Designing a minibinder against a Panacea domain protein

This site posed a problem of mixed chemistry: aromatic and aliphatic side chains that favor burial lay among polar and charged groups that need water or a hydrogen-bonding partner. The target was an antitoxin SocA-like Panacea domain-containing protein from unclassified Ignavibacteria, possibly just one domain of it. All structures and binding effects here were computed, and none should be taken as an experimental result.

Target sequence: MFNQNQNKFILDNDKALAALLYVLQKVKNLYNIMKVIYFADKEHLSKYGRLIYGETYKAMKSGQVPSRMYDMIKFVRGEGTVFFDNKIKEMFEVKGNDVVAKEKPNVGYLSESDKKVLDKAIDVYGKTHYINLFRKSHKDSAYNETELNQEITLDKIINSLDNKETVKKYLENLYC

Starting binder, 72 residues: SDDDLTPEQAAARVDRVVEILQADDDLIHEIEDLPPRDGEERFRAIIRDPDGNTSTFTLADESMNDVLIRLL

Predicted structure:
Amino acid sequence: MFNQNQNKFILDNDKALAALLYVLQKVKNLYNIMKVIYFADKEHLSKYGRLIYGETYKAMKSGQVPSRMYDMIKFVRGEGTVFFDNKIKEMFEVKGNDVVAKEKPNVGYLSESDKKVLDKAIDVYGKTHYINLFRKSHKDSAYNETELNQEITLDKIINSLDNKETVKKYLENLYC
Amino acid sequence: SDDDLTPEQAAARVDRVVEILQADDDLIHEIEDLPPRDGEERFRAIIRDPDGNTSTFTLADESMNDVLIRLL
């Protein structure tokens, strides 16, 4: 049975930038940043019924990629095909495999629940060796049930949660 | 370092790294950092085959990080 979940969260670029800068205060390796964001978002979905800033994830060979945030990083690095306001280049830079904040996050864009899940993900995944993150990412059912180079749908992310039925019921009540 | 590899060598390196990292839990037992050699970071992966034999891989840590980022 196919059940297409059309409940897409709207991407908030200002919030995405704030979340990135928040993570960059303690994590700089690009690989770790991508996984911190994914696992923070999974936790936020599990506990609070929404993504932090409306990210779209892709299943790449290295695991889950927050594609919109990575587009922003590629733009600042001088590559990629998605364009942003050039002022974001004043906010962070890319040095080799590291992403380095040039400014502090605008925490006014981040709710207390956003900061709580980001802090936990930074503490757990920000310090985990990237090889161990790679292995953990490839055990995730949302990733494994998605074909390479395709979007990891919100429905699959929800189905990977221990409390998936609670989250599904919550979202049905919001949109009904 | 990517300047020193042919396209085929680069592809083979990528495939080998992915294969090592995707080995199931029974095959990869432990990952540990090793002292740098010639200024290059290293790590060790300990592999246990189905027959219980162990073998050890030593890979440059920075090289592995580059590969994983290229595959994002």

The binder's second helix and its terminal Leu72 lay against a largely hydrophobic target surface that included Leu30, Tyr31, Tyr130 and Phe134. Its first helix, the following loop and two strands reached target Ile131, Phe134 and Arg135. This design was the first running best.

Round 1. Flag on asparagine in place of Leu21 and histidine in place of Leu72: a possible affinity loss, as predicted. Binder Leu21, in the first helix, had rested on target Ile131 and Phe134, while Leu72 nestled among target Leu30, Tyr31, Met34, Val65 and Tyr70. The variant could not be placed reliably. Polar groups probably suited these greasy surfaces poorly, and the pair was dropped.

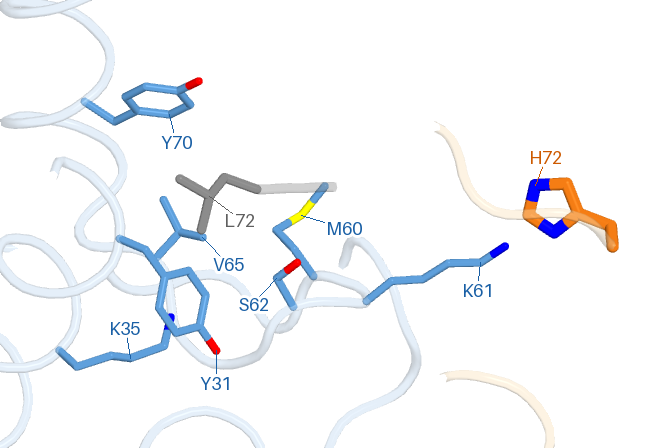
Histidine (orange) in place of binder Leu72 (gray), overlaid on the earlier pose, with target residues including Tyr31, Val65 and Tyr70 in blue. In every panel, a dashed line is a polar contact in that particular model; the text goes by what most predictions agree on, which may be fewer bonds.

Round 2. As I read the prediction, tyrosine in place of Asp61 with aspartate in place of Leu71 was a loss for binding. In the binder's second helix, Asp61 had hydrogen-bonded to target His129 and Tyr130, and Leu71 had touched target Lys61 and bonded backbone to backbone with Ser62. No dependable pose emerged. A bulky ring may have been unable to reproduce the short carboxylate's bonds. Neither mutation was kept.

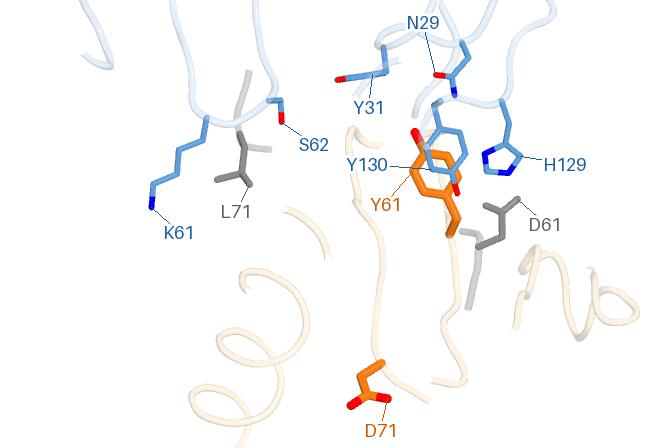
Tyrosine in place of Asp61 and aspartate in place of Leu71, overlaid on the earlier pose near target Lys61, Ser62, His129 and Tyr130.

Round 3. Predicted affinity for the variant with arginine in place of Asn65 and lysine in place of Leu68 went down. On the second helix, binder Asn65 had hydrogen-bonded to target Asn29, Asn97 and Tyr130, and Leu68 had sat among target Tyr31, Tyr130 and Phe134. The new binding mode was uncertain, but burying long, charged side chains there would likely be costly. The starting design stayed.

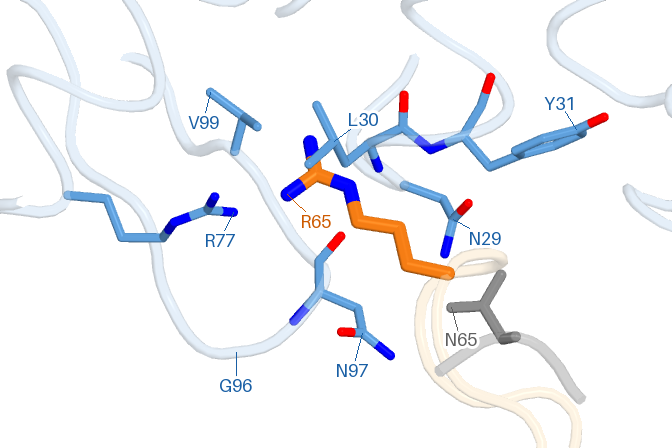
Arginine in place of Asn65, overlaid on the earlier pose near target Asn29, Tyr31 and Asn97.

Round 4. The model said alanine in place of Leu21 with arginine in place of Leu72 weakened the interface. It offered no trustworthy arrangement, and the pair was discarded. Alanine would cover less of target Ile131 and Phe134, while arginine would bring charge to the hydrophobic cluster around target Tyr31 and Val65. Either could have been responsible.

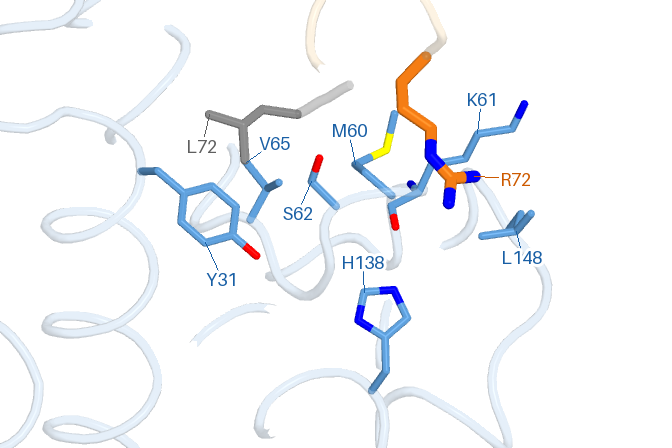
Arginine in place of Leu72, overlaid on the earlier pose near target Tyr31, Lys61 and Val65.

Round 5. Given glutamate in place of Gln22 and phenylalanine in place of Asn65, the model expected diminished binding. Binder Gln22, in the first helix, had leaned on target Phe134 and His138. The variant's position was unresolved, though a phenyl ring at 65 could not make the asparagine's side-chain hydrogen bonds, a plausible cost. The running best was unchanged.

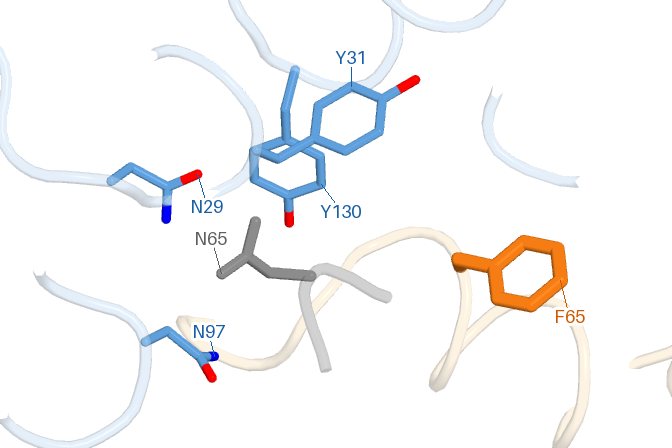
Phenylalanine in place of Asn65, overlaid on the earlier pose near target Asn29, Asn97 and Tyr130.

Round 6. With tyrosine in place of Ile28 and glutamine in place of Leu71, predicted binding far outperformed the running best. In the binder's first strand, Ile28 had rested against target Arg135, which the tyrosine only grazed. Gln71 kept the backbone bond to target Ser62, added one to Lys61 and lay against both, perhaps because an amide suited that polar loop. Binder Leu21 and Leu27 gained contact with Arg135, and His29 with Ile131, although Leu21 left Phe134 and Asn65 lost its backbone bond to Tyr130. Credit could not be divided, and both mutations were carried forward.

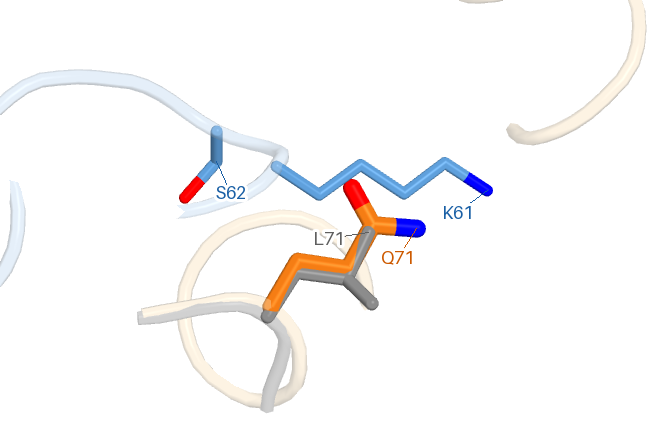
Glutamine in place of Leu71, beside target Lys61 and Ser62.

Round 7. Flag on asparagine in place of Asp24 and leucine in place of Gln71: a possible affinity loss, predicted to be large. Binder Asp24, in a loop, had brushed target Arg135, whereas the asparagine found no lasting partner. Leu71 kept the backbone bonds to target Lys61 and Ser62 but no longer lay against Ser62. Binder Gln22 and His29 also lost touch with His138 and Ile131, respectively. Removing a negative charge near an arginine may have contributed. The round 6 design stayed.

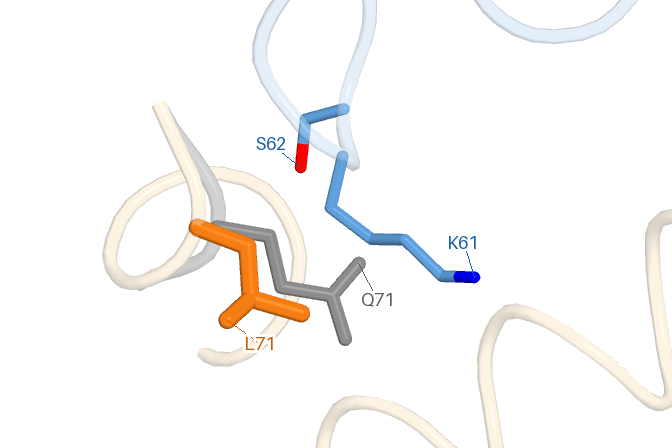
Leucine in place of Gln71, beside target Lys61 and Ser62.

Round 8. To my eye, glutamine in place of Asn65 with leucine in place of Gln71 was a large predicted loss for binding. No credible pose was found. Glutamine retained the amide, but its extra methylene may have spoiled the bonding geometry with target Asn29 and Asn97. The accompanying change beside target Lys61 and Ser62 left that inference open, and both were set aside.

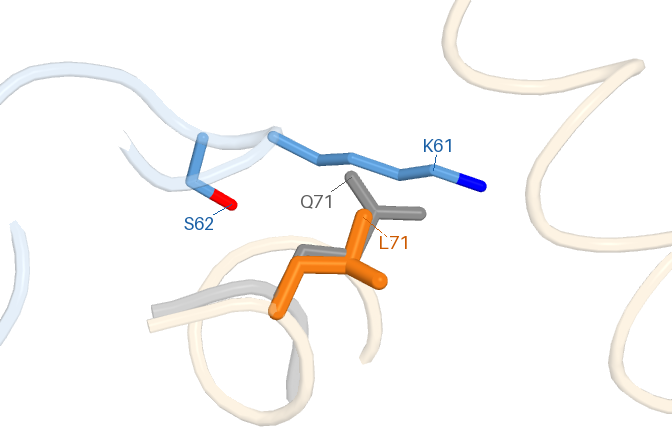
Leucine in place of Gln71, with target Lys61 and Ser62 drawn.

Round 9. Predicted affinity for the variant with glycine in place of Glu62 and leucine in place of Gln71 went up. Binder Glu62, in the second helix, had had no stable partner, and glycine only skimmed target Asn97. Leu71 retained just the backbone bond to target Ser62. Elsewhere, binder Leu21 and Asp24 gained backbone hydrogen bonds to target Lys61 and Asp25 reached Leu148, while Val18 and Gln22 left Phe134 and Leu21 left Arg135. Removing the glutamate may have let the binder settle differently, but local contacts did not explain the gain. This became the running best, with Leu71 restored.

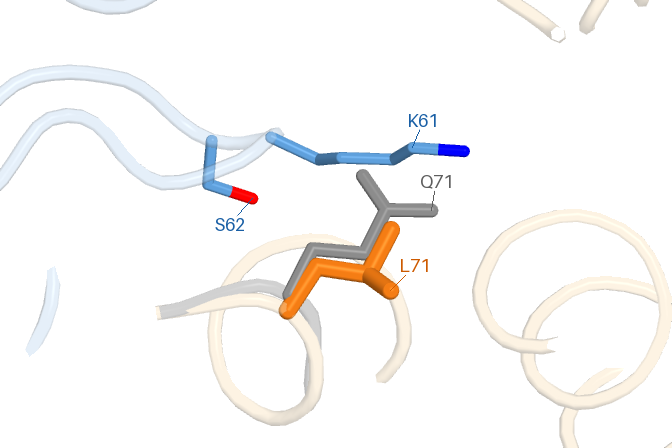
Leucine in place of Gln71, shown with target Lys61 and Ser62.

Round 10. The model said threonine in place of Asn65 with tyrosine in place of Leu72 greatly weakened the interface. It could not seat the variant with confidence. Threonine may have been too short to bridge target Asn29 and Asn97, and tyrosine too large for the space among target Leu30, Tyr31, Val65 and Tyr70. Neither was retained.

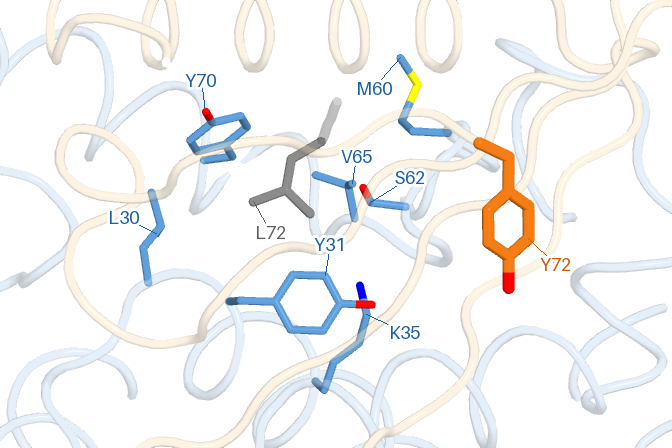
Tyrosine in place of Leu72, overlaid on the earlier pose near target Leu30, Tyr31, Val65 and Tyr70.

Round 11. Given leucine in place of Asn65 and leucine in place of Ile69, the model expected greatly diminished binding. Binder Ile69, in the second helix, had fitted against target Leu30, Tyr31 and Asn97. With no reliable pose, the effect of its altered branching was unknown. Leucine at 65 approximated asparagine's shape without its amide, which suggested that shape alone was insufficient. The pair was dropped.

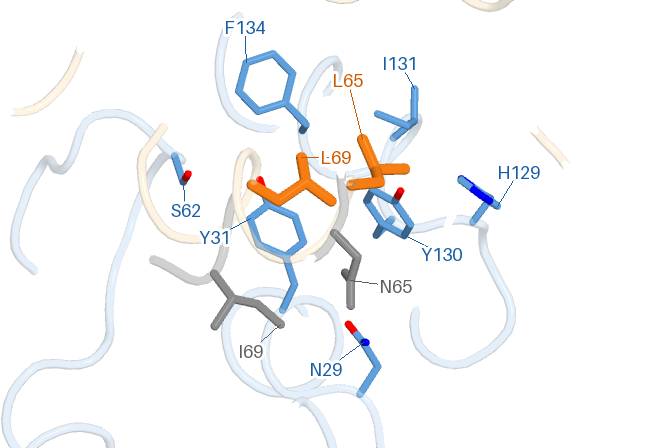
Leucines in place of Asn65 and Ile69, overlaid on the earlier pose near target Asn29, Tyr31 and Tyr130.

Round 12. With phenylalanine in place of Leu68 and tyrosine in place of Leu72, predicted binding fell far short of the running best. The binder's placement was again uncertain. Both leucines had touched target Tyr31 within aromatic-lined spaces, where larger, rigid rings may have been hard to accommodate. The leucines stayed.

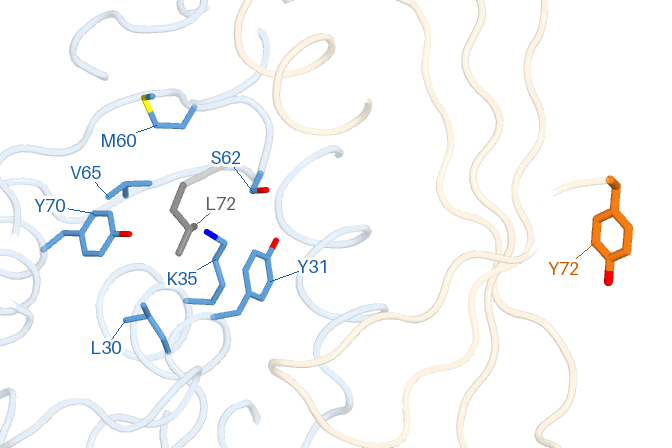
Tyrosine in place of Leu72, overlaid on the earlier pose beside target Tyr31, Val65 and Tyr70.

Round 13. Flag on tyrosine in place of Glu32 and serine in place of Leu72: a possible affinity loss, large in the model. Binder Glu32, in the first strand, had lightly touched target Arg135. Neither new residue held a contact, and binder Ile69 lost target Tyr31. Serine was probably too small and polar to fill leucine's niche. Both mutations were discarded.

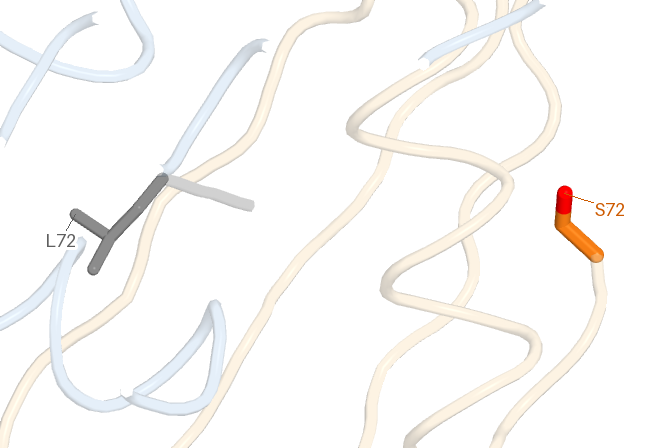
Serine in place of Leu72, with the old binder laid onto the new pose and no target residue close enough to draw.

Round 14. By my reading, isoleucine in place of His29 with glutamine in place of Leu71 was a large loss for predicted binding. In the binder's first strand, His29 had rested on target Phe134, whereas isoleucine met Ile131 and Arg135. Gln71 regained contact and a backbone bond with target Lys61. Binder Leu21 moved onto Ile131, Phe134 and Arg135, but the bonds from Leu21 and Asp24 to Lys61 vanished, as did Asp25's contact with Leu148. Those round 9 contacts may have been worth more than their replacements. That design remained the running best.

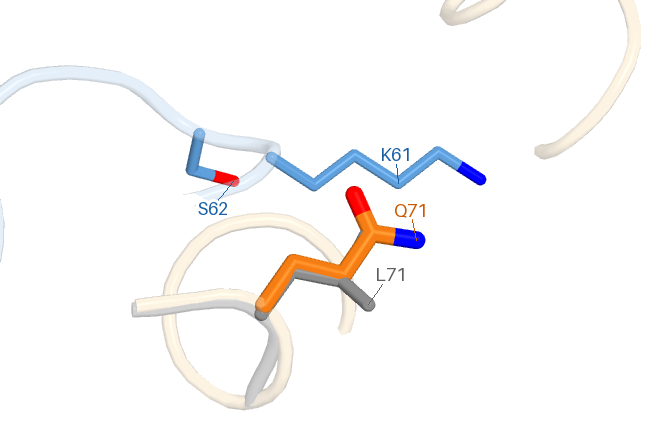
Glutamine in place of Leu71, with target Lys61 and Ser62 drawn.

Round 15. Predicted affinity for the variant with glutamate in place of Asp61 and aspartate in place of Leu68 went down sharply. The binder adopted a different pose. Glu61 gave up target His129 and Tyr130 for contact with Asn132 and a salt bridge to Arg135, and Asp68 merely grazed Asn132. The salt bridge apparently could not repay the lost hydrogen bonds and leucine's burial among aromatics. The pair was not kept.

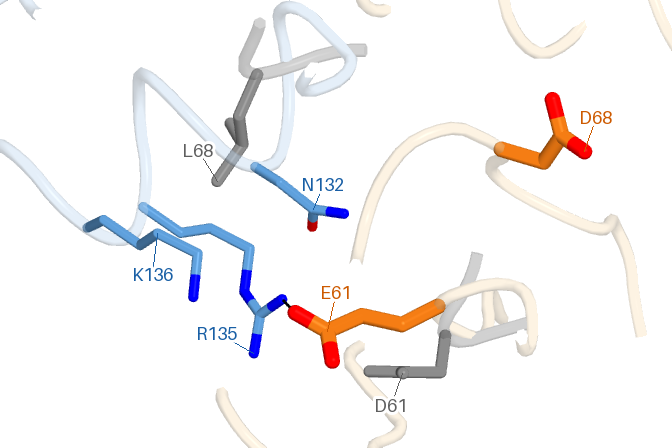
Glutamate in place of Asp61 and aspartate in place of Leu68, with the old binder laid onto the new pose near target Asn132, Arg135 and Lys136.

Round 16. The model said alanine in place of Asp26 with leucine in place of His29 strengthened the interface. Binder position 26, in a loop, had no persistent target contact before or after. Leu29 rested on target Phe134, as histidine had, and may have been a better nonpolar partner for the ring. Binder Leu21 gained close contact with target Lys61, while Leu72 lost it with Ser62. Neither mutation was tested alone, and both entered the running best.

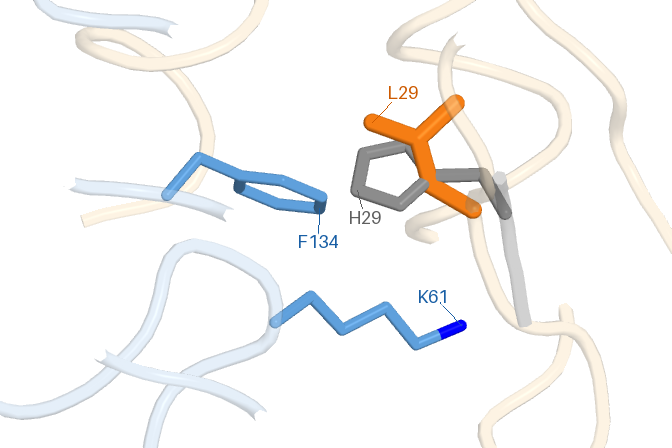
Leucine in place of His29, with target Lys61 and Phe134 drawn.

Round 17. Given glycine in place of Asp25 and tyrosine in place of Phe43, the model expected much diminished binding. Binder Asp25, in a loop, had touched target Leu148, and Phe43, in the second strand, had lain against His129 and Ile131. The pose shifted, and neither replacement stayed in contact. Glycine may have loosened the loop, or the added hydroxyl may have fitted poorly. Both were dropped.

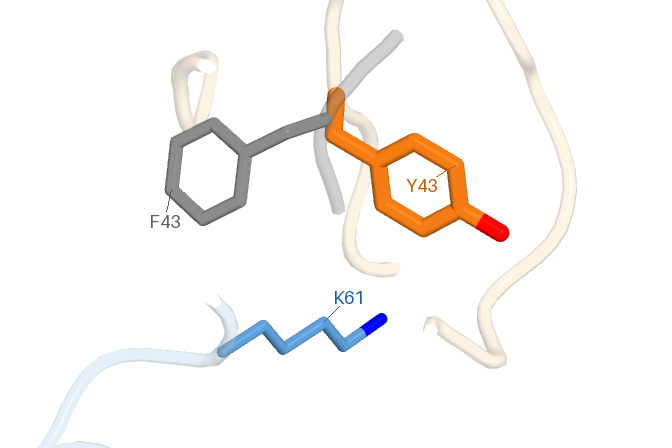
Tyrosine in place of Phe43, with the old binder laid onto the new pose and target Lys61 drawn.

The overall best was the round 16 design, which carried Ala26, Tyr28, Leu29 and Gly62. It had a confidently modelled interface and was predicted to bind far better than the start.

Final binder: SDDDLTPEQAAARVDRVVEILQADDALYLEIEDLPPRDGEERFRAIIRDPDGNTSTFTLADGSMNDVLIRLL

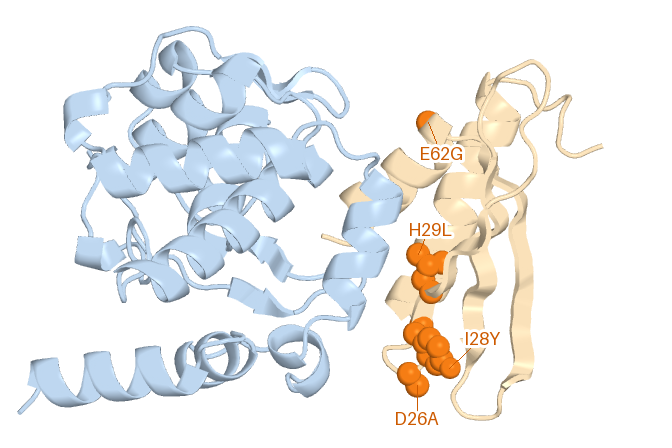
The whole final complex, with the target pale blue, the binder pale orange and side chains that differ from the start as orange spheres.

Because mutations came in pairs, preferences at single positions remained inferences. The predictions favored a second helix with aliphatic side chains of moderate size: binder Leu68 among target Tyr31, Tyr130 and Phe134, Ile69 against Leu30 and Tyr31, and terminal Leu72 in the cluster around Met34, Val65 and Tyr70. Alongside these, they favored short polar groups, with binder Asp61 bonding to target His129 and Tyr130, Asn65 to Asn29 and Asn97, and Asp66 to Asn97.

On the strands, the favored design set nonpolar Leu29, Ile31 and Phe43 over target Ile131 and Phe134, with binder Asp33 paired to Arg135. Binder Leu21, Asp24 and Leu27 held target Lys61 through backbone hydrogen bonds, and Asp25 touched Leu148. Position 71 accepted leucine or glutamine, depending on the accompanying mutations. The predictions argued against charge or aromatic bulk at 68 and 72, a small polar residue at 72, longer side chains at 61, and every replacement tried for Asn65.